The target is the bacterial ribonuclease VapC: MIVVVDASVALKWFLRWHPEEADADAAAAILEAVGDGRLQMLQPPHFIAEVAAVLTRVKPDGALQDLDDLGQVDWTVAESSAIYAQAATLAIRLRHHLFDTLYHATSLSTPGAMLVTADDAYFDKAVPEGRIVRLADFALTTE

The starting binder is an antibody Fv: VH: QVQLVQSGAEVKKPGASVKVSCKAFGYTFTYNRIHWVRQAPGQGLEWVGWISIVKGTTNYAQKFQGRVTMTRDTSISTAYMELSRLRSDDTAVYYCARRLLIRPGLDIWGQGTMVTVSS VL: DIQMTQSPSSVSASVGDRVTIACRASESVDDYLNWYQQRPGKAPQLLIYAADNLESGVPSRFSGSGSGTDFTLTINSLQPEDFATYYCQQDYSQRLTFGGGTKLEIK

This is the structural model for those sequences.
């Protein structure tokens, strides 16, 4: 299964505000499934930069270690004029900023791909567009 | 259950090399580092280095640079530490320990491998 | 490398006592400070990660506190199984360092 994860999901891997919530377990399960081949990650090229922008602000002293750890995760980068055009269309139609809609457009560009997000504000706007699921609702295939 | 199982005790002469294995059970051997930590008799814990399982990249403590090599074989879920040009002060128990990518702390430790270096 | 200094190097206490162990880093490690227990002849075991988080299965009488350079492990109501050596360890830099250890002995 192909997934796109946005920064809201990836940040749960590095920020400690989530150990008390089921979403932290769900985010960790995605990473495990990528490691054992049940999931394949597909990402827009700005993914690391967006995660870094948060980590350098929230935990500047630990951000470099976390970014090194993120760099160990394997994913495919997708970038095309068609993806940018679709992201811009979503941004205009949904009145939402482009960096979030780029993840969604990335999932829409690849048959069978699904955006997993913990950003409820974007999810609520974008659910009719398809290929998007809340992290809390994401179901992994058991072996 | 999650565990790390190490190879058996070794007795070596000065100048020799030793290679210790660390086999992982009960979890997906990918997004973690394996750390090696040694403890000389009656002494504290000393960090030797780590290997990233996915990338195979390593980081060694300065005092071991040039004498230690860490490798892994993901097909058998096993990490290795090789220490060369052994000296009597390398006599110690050598532990492997897991550090998950997404959480600090060495949460699972091997049972230890005694390496004795004597003439 | 970041130096970790533990105090005291040993402490004698009785069952039921409250014990406090200090750990100081030579530079800030944020909250990336872990505590381990090592019983004689055994491998170390993780007690507390990231300053104040109990590892699964660790009794609630153990607690950690601190941030930056100064950290404390506290054992409330000491039990017979708690007599061991305790190590702090920074996980902030890519090159980990341990404190010198604190041996907790029965009085």
């Amino acid at each position: 299964m192909i997934v796109v994860v946005d920064a809201s999901v990836a940040l749960k891997w590095f920020l400690r505000w989530h150990p008390e919530e089921a979403d932290a377990d769900a985010a960790a399960a995605i990473l495990e499934a990528v490691g054992d081949g049940r999931l394949q990650m597909l990402q827009p090229p700005h993914f690391i930069a967006e995660v870094a922008a948060v980590l350098t602000r929230v935990k500047p002293d630990g951000a470099l270690q976390d970014l090194d750890d993120l760099g160990q995760v394997d994913w495919t980068v997708a970038e095309s004029s068609a993806i940018y055009a679709q992201a811009a269309t979503l941004a205009i139609r949904l009145r939402h900023h482009l960096f979030d809609t780029l993840y969604h457009a990335t999932s829409l560009s690849t048959p069978g791909a699904m955006l997993v997000t913990a950003d409820d504000a974007y999810f609520d706007k974008a659910v009719p567009e398809g290929r998007i699921v809340r992290l809390a609702d994401f179901a992994l295939t058991t072996e | 259950q999650v565990q790390l199982v190490q190879s058996g005790a070794e007795v070596k002469k000065p100048g020799a090399s030793v290679k210790v294995s660390c086999k992982a059970f009960g979890y997906t051997f990918t997004y973690n580092r394996i750390h090696w930590v040694r403890q000389a008799p009656g002494q504290g814990l000393e960090w030797v280095g780590w290997i990233s399982i996915v990338k195979g990249t390593t980081n060694y403590a300065q005092k071991f640079q040039g004498r230690v090599t860490m490798t892994r074989d993901t097909s058998i879920s096993t990490a290795y530490m090789e220490l060369s040009r052994l000296r009597s002060d390398d006599t110690a128990v050598y532990y492997c320990a897991r550090r998950l990518l997404i959480r600090p702390g060495l949460d699972i430790w091997g049972q230890g491998t005694m390496v004795t270096v004597s003439s | 490398d970041i130096q970790m200094t533990q105090s005291p190097s040993s402490v004698s206490a009785s069952v039921g006592d409250r014990v406090t162990i200090a750990c100081r880093a030579s530079e800030s490690v944020d909250d990336y400070l872990n505590w381990y227990q090592q019983r004689p002849g055994k491998a170390p075991q993780l007690l507390i990660y990231a300053a104040d988080n109990l590892e699964s299965g660790v009794p609630s009488r153990f607690s950690g506190s601190g941030s930056g350079t100064d950290f404390t492990l506290t054992i409330n109501s000491l039990q017979p199984e708690d007599f061991a050596t305790y190590y702090c360890q920074q996980d902030y830099s890519q090159r980990l360092t341990f404190g010198g250890g604190t041996k907790l002995e029965i009085k």

The site combines VapC helix residues around Trp13, from Leu31 to Asp36 and from Asp61 to Gln72 with loop residues including Arg16, Trp17, Val73 and Asp74. Binder residues carry H: for the heavy chain or L: for the light chain, and target residues have no prefix. Numbering is sequential along each chain. All structures and binding outcomes here come from computation, with nothing measured. Each step alters the best design so far, called the incumbent.

## Step 1: H:Tyr31

Q: H:Tyr31 lies against Leu31, Val34, Gly35 and Val73 and hydrogen-bonds to the Asp74 backbone. Does H:Tyr31→Arg improve binding?

A: No, predicted binding is worse, and the variant has no reliable pose. A flexible, charged side chain probably suits this largely nonpolar patch less well than tyrosine.

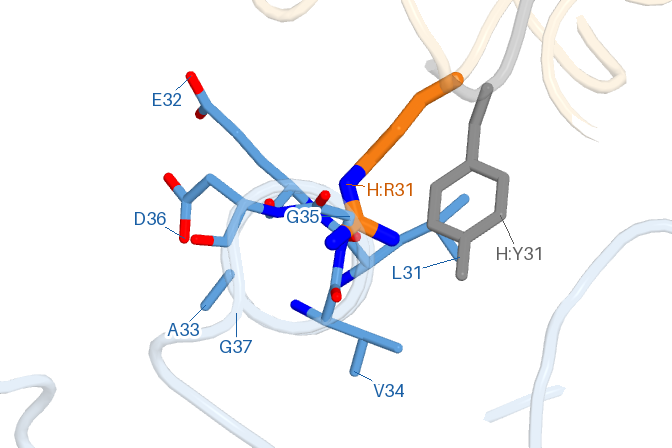
H:Tyr31→Arg is overlaid on the earlier pose, with the old side chain gray, the new one orange and target residues, including Leu31, Val34 and Gly35, blue. In every panel, a dashed line is a polar contact in that particular model; some don't hold up in repeat predictions, and the text doesn't count them.

## Step 2: L:Asn53

Q: L:Asn53 only grazes Arg16. If only improvements are worth keeping, does L:Asn53→Trp qualify?

A: It doesn't; computed binding goes down. The complex is not confidently placed, so crowding by the large ring is only a possible cause.

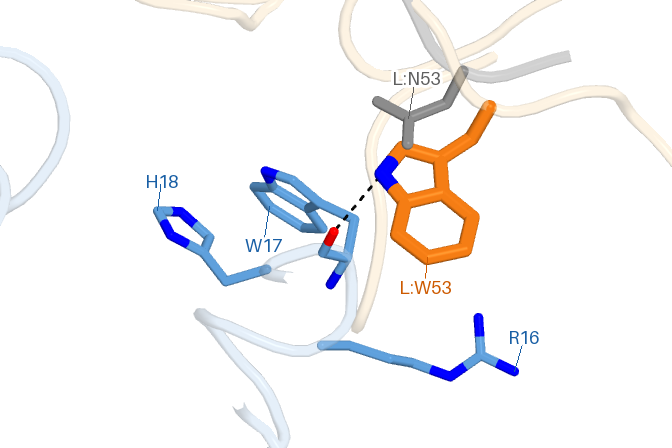
L:Asn53→Trp is shown with Arg16, Trp17 and His18.

## Step 3: H:Leu101

Q: H:Leu101 rests on Asp69 and Gln72. Does H:Leu101→His hurt binding?

A: Yes, it is predicted to hurt. The geometry is too uncertain to assign contacts, but a polar ring may fit here less well than leucine.

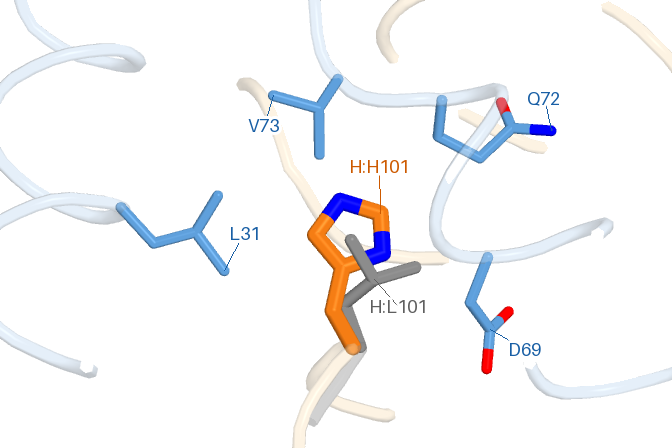
H:Leu101→His is shown with Leu31, Asp69, Gln72 and Val73.

## Step 4: L:Asn53

Q: L:Asn53 sits just within reach of Arg16. Does L:Asn53→Ser make the antibody bind better?

A: No, predicted binding stays about the same, and asparagine remains. Serine brushes Arg16 and Trp17, apparently too lightly to matter.

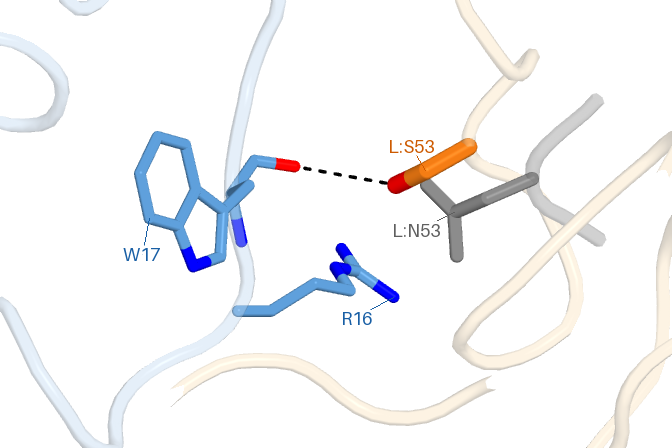
L:Asn53→Ser is shown with Arg16 and Trp17.

## Step 5: H:Arg33 and H:Leu101

Q: H:Arg33 forms salt bridges with Asp68 and Asp69, while H:Leu101 touches Asp69 and Gln72. Does H:Arg33→Ser with H:Leu101→Tyr qualify as an improvement?

A: It doesn't; modelled binding falls, and no dependable pose emerges. Serine cannot form those salt bridges and tyrosine may fit poorly, but the effects cannot be separated.

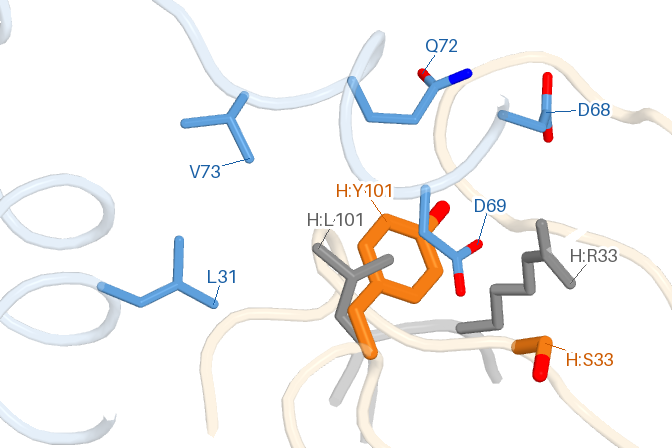
H:Arg33→Ser and H:Leu101→Tyr are shown with Asp68, Asp69 and Gln72.

## Step 6: H:Tyr31 and L:Ala50

Q: H:Tyr31 covers the patch around Val34 and bonds to the Asp74 backbone, while L:Ala50 scarcely reaches Arg16. Does H:Tyr31→Phe with L:Ala50→Phe hurt binding?

A: Yes, the pair lowers predicted binding and leaves the pose uncertain. The missing hydroxyl, the added light-chain bulk or both could be responsible.

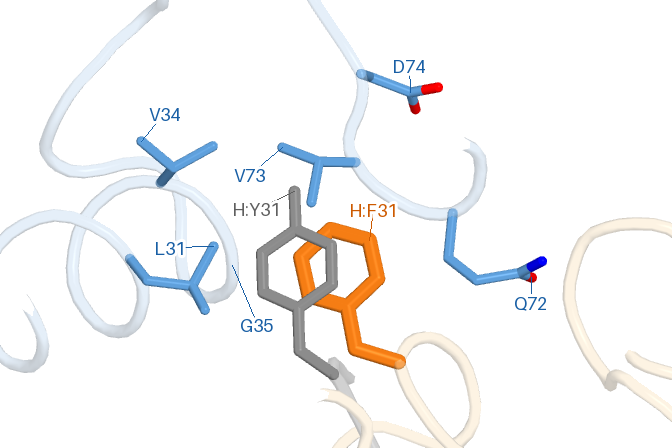
H:Tyr31→Phe is shown with Leu31, Val34, Val73 and Asp74.

## Step 7: H:Lys55 and L:Asn53

Q: H:Lys55 hydrogen-bonds to the Gly71 backbone and leans on Gln72, while L:Asn53 grazes Arg16. Does H:Lys55→Tyr with L:Asn53→Tyr improve binding?

A: No, the variant is expected to bind worse. Without a trustworthy pose, lost positive charge near an acidic helix and excess bulk at L:53 are both plausible causes.

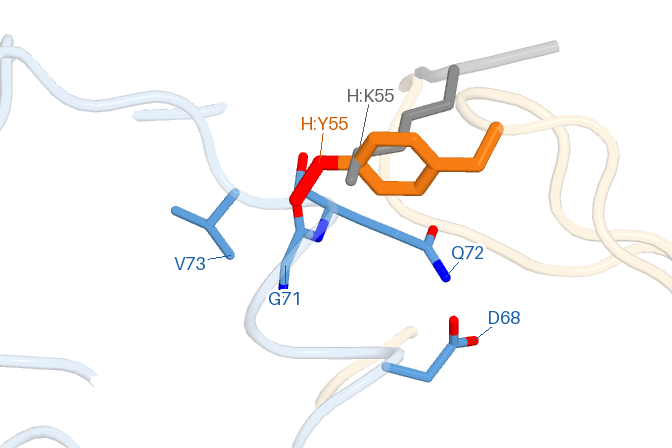
H:Lys55→Tyr is shown with Asp68, Gly71 and Gln72.

## Step 8: H:Ile102

Q: H:Ile102, in CDR-H3, contacts Trp13, Ala28 and Leu31. With room only for improvements, does H:Ile102→Phe qualify?

A: It qualifies; predicted binding goes up, and this becomes the incumbent. Phenylalanine keeps Trp13 and Leu31, leaves Ala28 and reaches Phe14, Asp69, Leu70 and Val73, while its backbone hydrogen-bonds to Asp69. H:Pro104 and L:Tyr49 also settle against Trp17. The ring probably fills a mostly hydrophobic pocket that isoleucine only partly occupies.

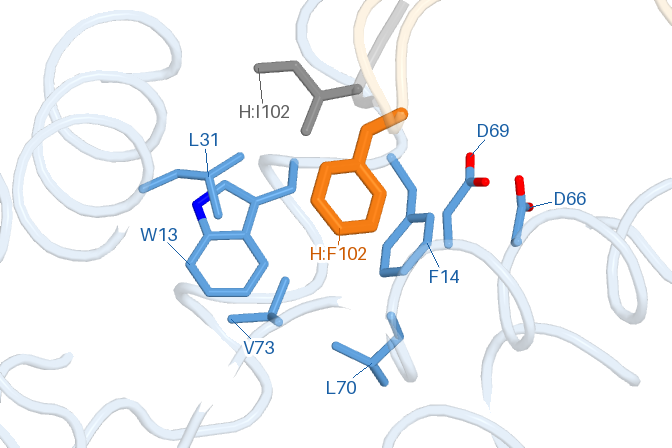
H:Ile102→Phe is shown with Trp13, Phe14, Leu31, Asp69, Leu70 and Val73.

## Step 9: L:Asn53

Q: L:Asn53 now rests against Trp17. Does L:Asn53→Val hurt binding?

A: No, computed binding is essentially unchanged, and the incumbent stays. Valine makes the same contact, suggesting that modest side chains serve here whether polar or not.

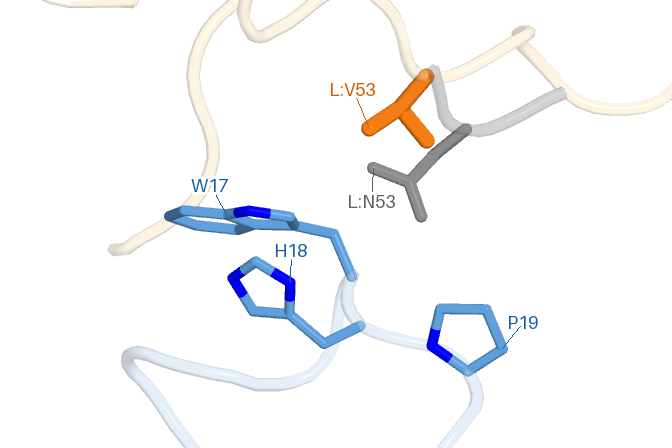
L:Asn53→Val is shown with Trp17, His18 and Pro19.

## Step 10: H:Val54 and H:Arg103

Q: H:Val54 has only marginal contact with Gln72, as does H:Arg103 with Arg16 and Trp17. Does H:Val54→Asn with H:Arg103→Ala improve binding?

A: Yes, predicted binding rises greatly, and both replacements enter the incumbent. H:Asn54 hydrogen-bonds to Asp74 and the Gln72 backbone, while H:Ala103 still just skims Arg16 and Trp17. Elsewhere, L:Tyr32 trades its hydrogen bond to Lys59 for one to the Gly62 backbone, and L:Tyr92 loses its hold on Asp61. The new amide bonds may help, as may removing a positive charge near Arg16, but neither replacement is tested alone.

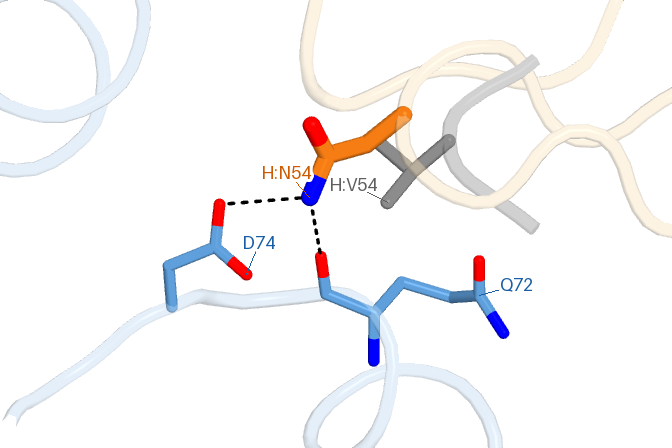
H:Val54→Asn is shown with Gln72 and Asp74.

## Step 11: H:Phe102

Q: H:Phe102 occupies the pocket lined by Trp13, Phe14, Leu31, Leu70 and Val73, with its backbone bonded to Asp69. Does H:Phe102→Pro qualify as an improvement?

A: It doesn't; modelled binding drops sharply. Proline touches only Trp13 and Leu31, and contacts shift elsewhere, with L:Tyr49 leaving Trp17. Its small ring likely underfills the pocket, and it has no backbone NH to offer Asp69.

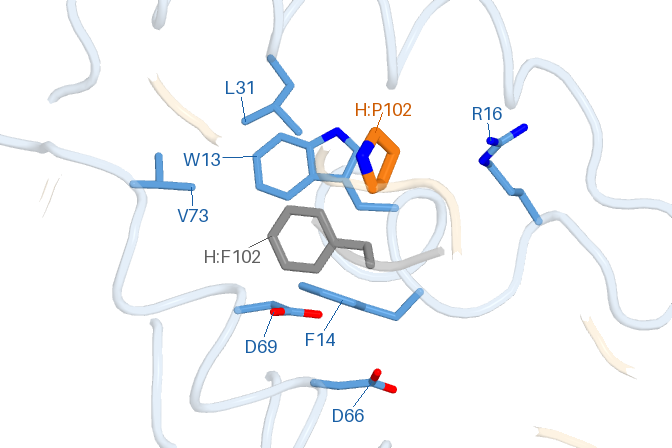
H:Phe102→Pro is shown with Trp13, Phe14, Leu31 and Asp69.

## Step 12: H:Leu100

Q: H:Leu100 makes only glancing contact with Arg16. Does H:Leu100→Val hurt binding?

A: Yes, predicted binding suffers. Valine still grazes Arg16, but hydrogen bonds from H:Thr28 to Glu32 and from L:Tyr32 to the Gly62 backbone disappear. The local contact does not explain the loss; branching close to the backbone might alter the loop's shape.

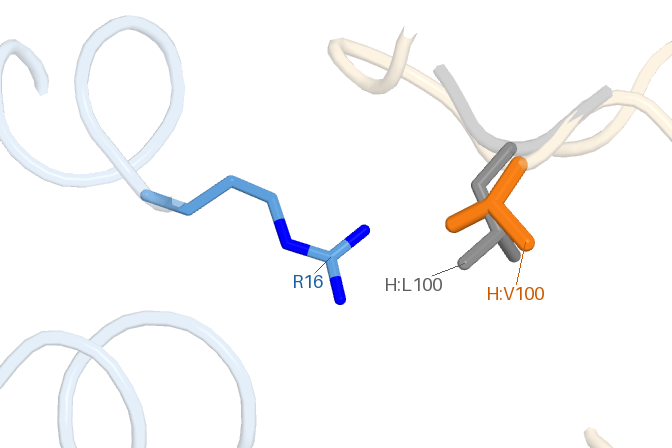
H:Leu100→Val is shown with Arg16.

## Step 13: L:Asp30

Q: L:Asp30, in CDR-L1, lies against the target's Asp61. Does L:Asp30→Gly make the antibody bind better?

A: Yes, computed binding goes up, and glycine joins the incumbent. It hardly touches Asp61, while L:Tyr92 regains contact with that residue and the L:Asp91 backbone hydrogen-bonds to Gln65. Relief of repulsion between neighboring carboxylates is the likely reason.

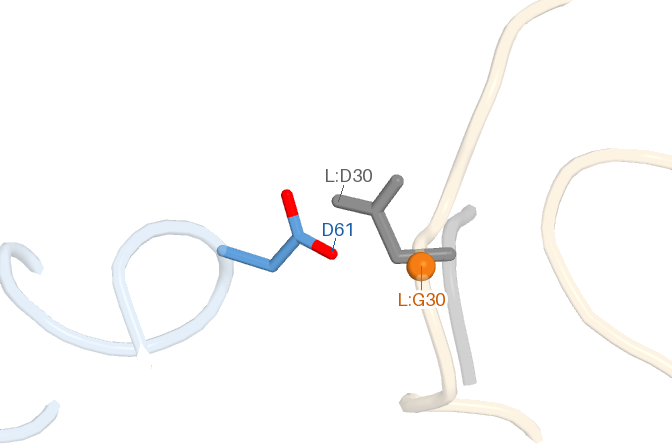
L:Asp30→Gly is shown with Asp61.

## Step 14: H:Phe102

Q: H:Phe102 spans the pocket from Trp13 and Phe14 to Leu70 and Val73. If the budget covers only improvements, does H:Phe102→Leu qualify?

A: It doesn't; predicted binding is far weaker. Leucine touches Trp13, Arg16 and Leu31, and its backbone bonds to Arg16 instead of Asp69. With Phe14, Leu70 and Val73 out of reach, hydrophobic character alone seems insufficient.

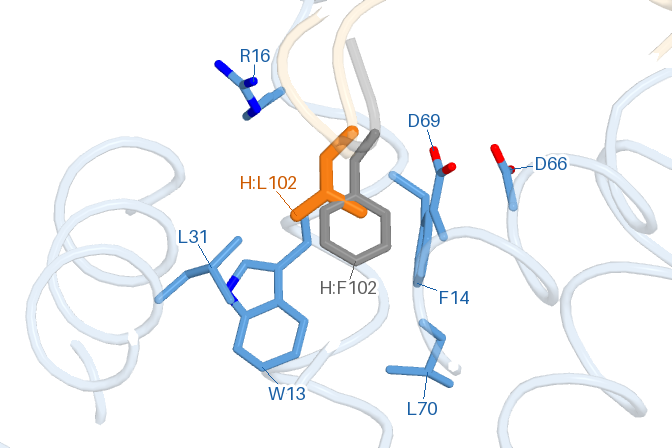
H:Phe102→Leu is shown with Trp13, Phe14, Arg16, Leu31 and Leu70.

## Step 15: L:Tyr32

Q: L:Tyr32 lies over Asp61 and Gly62 and hydrogen-bonds to the Gly62 backbone. Does L:Tyr32→Arg hurt binding?

A: No, expected binding is essentially unchanged, and tyrosine stays. Arginine touches Gly62 and forms a salt bridge with Asp66, but loses the backbone bond and approaches the positive Lys59. These effects may cancel.

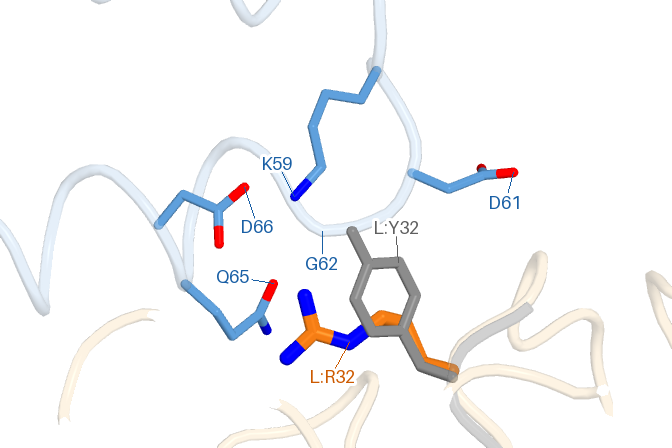
L:Tyr32→Arg is shown with Lys59, Asp61, Gly62 and Asp66.

## Step 16: H:Thr28

Q: H:Thr28 sits against Gly35 and Asp36. Does H:Thr28→Ser improve binding?

A: No, predicted binding stays about level, so threonine remains. Serine touches Glu32 and hydrogen-bonds to Asp36, and L:Ala50 meets Trp17. Either small hydroxyl side chain appears adequate.

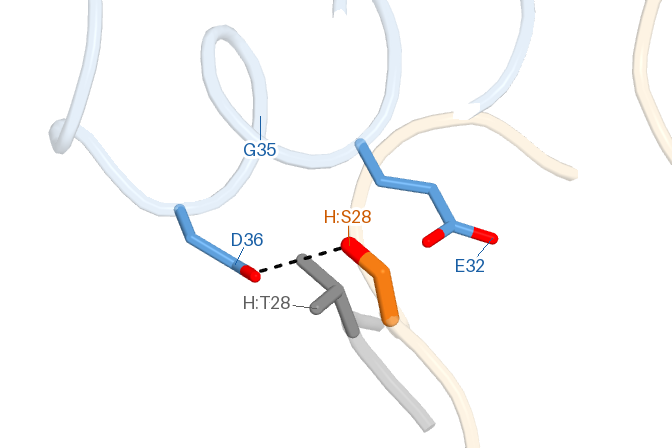
H:Thr28→Ser is shown with Glu32, Gly35 and Asp36.

## Step 17: H:Phe102

Q: H:Phe102 contacts Trp13, Phe14, Leu31, Asp69, Leu70 and Val73. Does H:Phe102→Glu qualify as an improvement?

A: It doesn't; computed binding falls steeply. Glutamate retains only Trp13 and Leu31, H:Leu101 shifts from Gln72 to Phe14 and Leu31, and L:Asp91 loses its bond to Gln65. A carboxylate is probably costly in a nonpolar pocket bordered by Asp69.

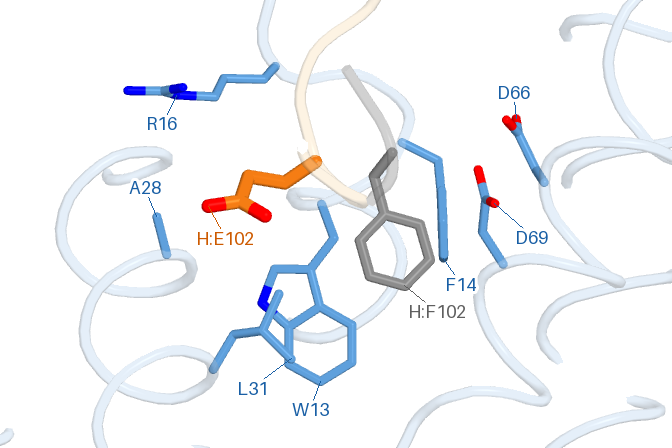
H:Phe102→Glu is shown with Trp13, Phe14, Leu31 and Asp69.

## The best design and what VapC favors

The best design carries H:Val54→Asn, H:Ile102→Phe, H:Arg103→Ala and L:Asp30→Gly. Its interface is confidently modelled, and its predicted binding is far better than that of the start.

Its sequence is: VH: QVQLVQSGAEVKKPGASVKVSCKAFGYTFTYNRIHWVRQAPGQGLEWVGWISINKGTTNYAQKFQGRVTMTRDTSISTAYMELSRLRSDDTAVYYCARRLLFAPGLDIWGQGTMVTVSS VL: DIQMTQSPSSVSASVGDRVTIACRASESVGDYLNWYQQRPGKAPQLLIYAADNLESGVPSRFSGSGSGTDFTLTINSLQPEDFATYYCQQDYSQRLTFGGGTKLEIK

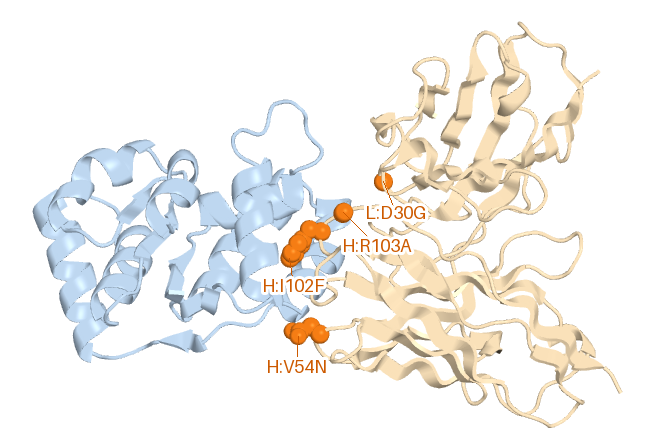
The final complex shows the target in pale blue and the binder in pale orange, with side chains that differ from the start as orange spheres.

The predictions favor phenylalanine at H:102, reaching across the pocket from Trp13 and Phe14 to Leu70 and Val73. Isoleucine does less well, and leucine, proline and glutamate fall far short of phenylalanine. Around it, they favor keeping tyrosine at H:31 on the Val34 patch and leucines at H:100 and H:101.

Along the acidic stretch from Asp68 to Asp74, the favored design offers positive charges and hydrogen bonds. H:Arg33 and H:Arg99 form salt bridges, while H:Ser52, H:Asn54 and H:Lys55 bond around Gln72, though no step isolates any of these. Asparagine at H:54 is supported only together with alanine at H:103.

The predictions tolerate serine at H:28, arginine at L:32 and serine or valine at L:53, without gain. They argue against a bulky ring at L:53 and against an acidic side chain at L:30 beside Asp61, where glycine fares better.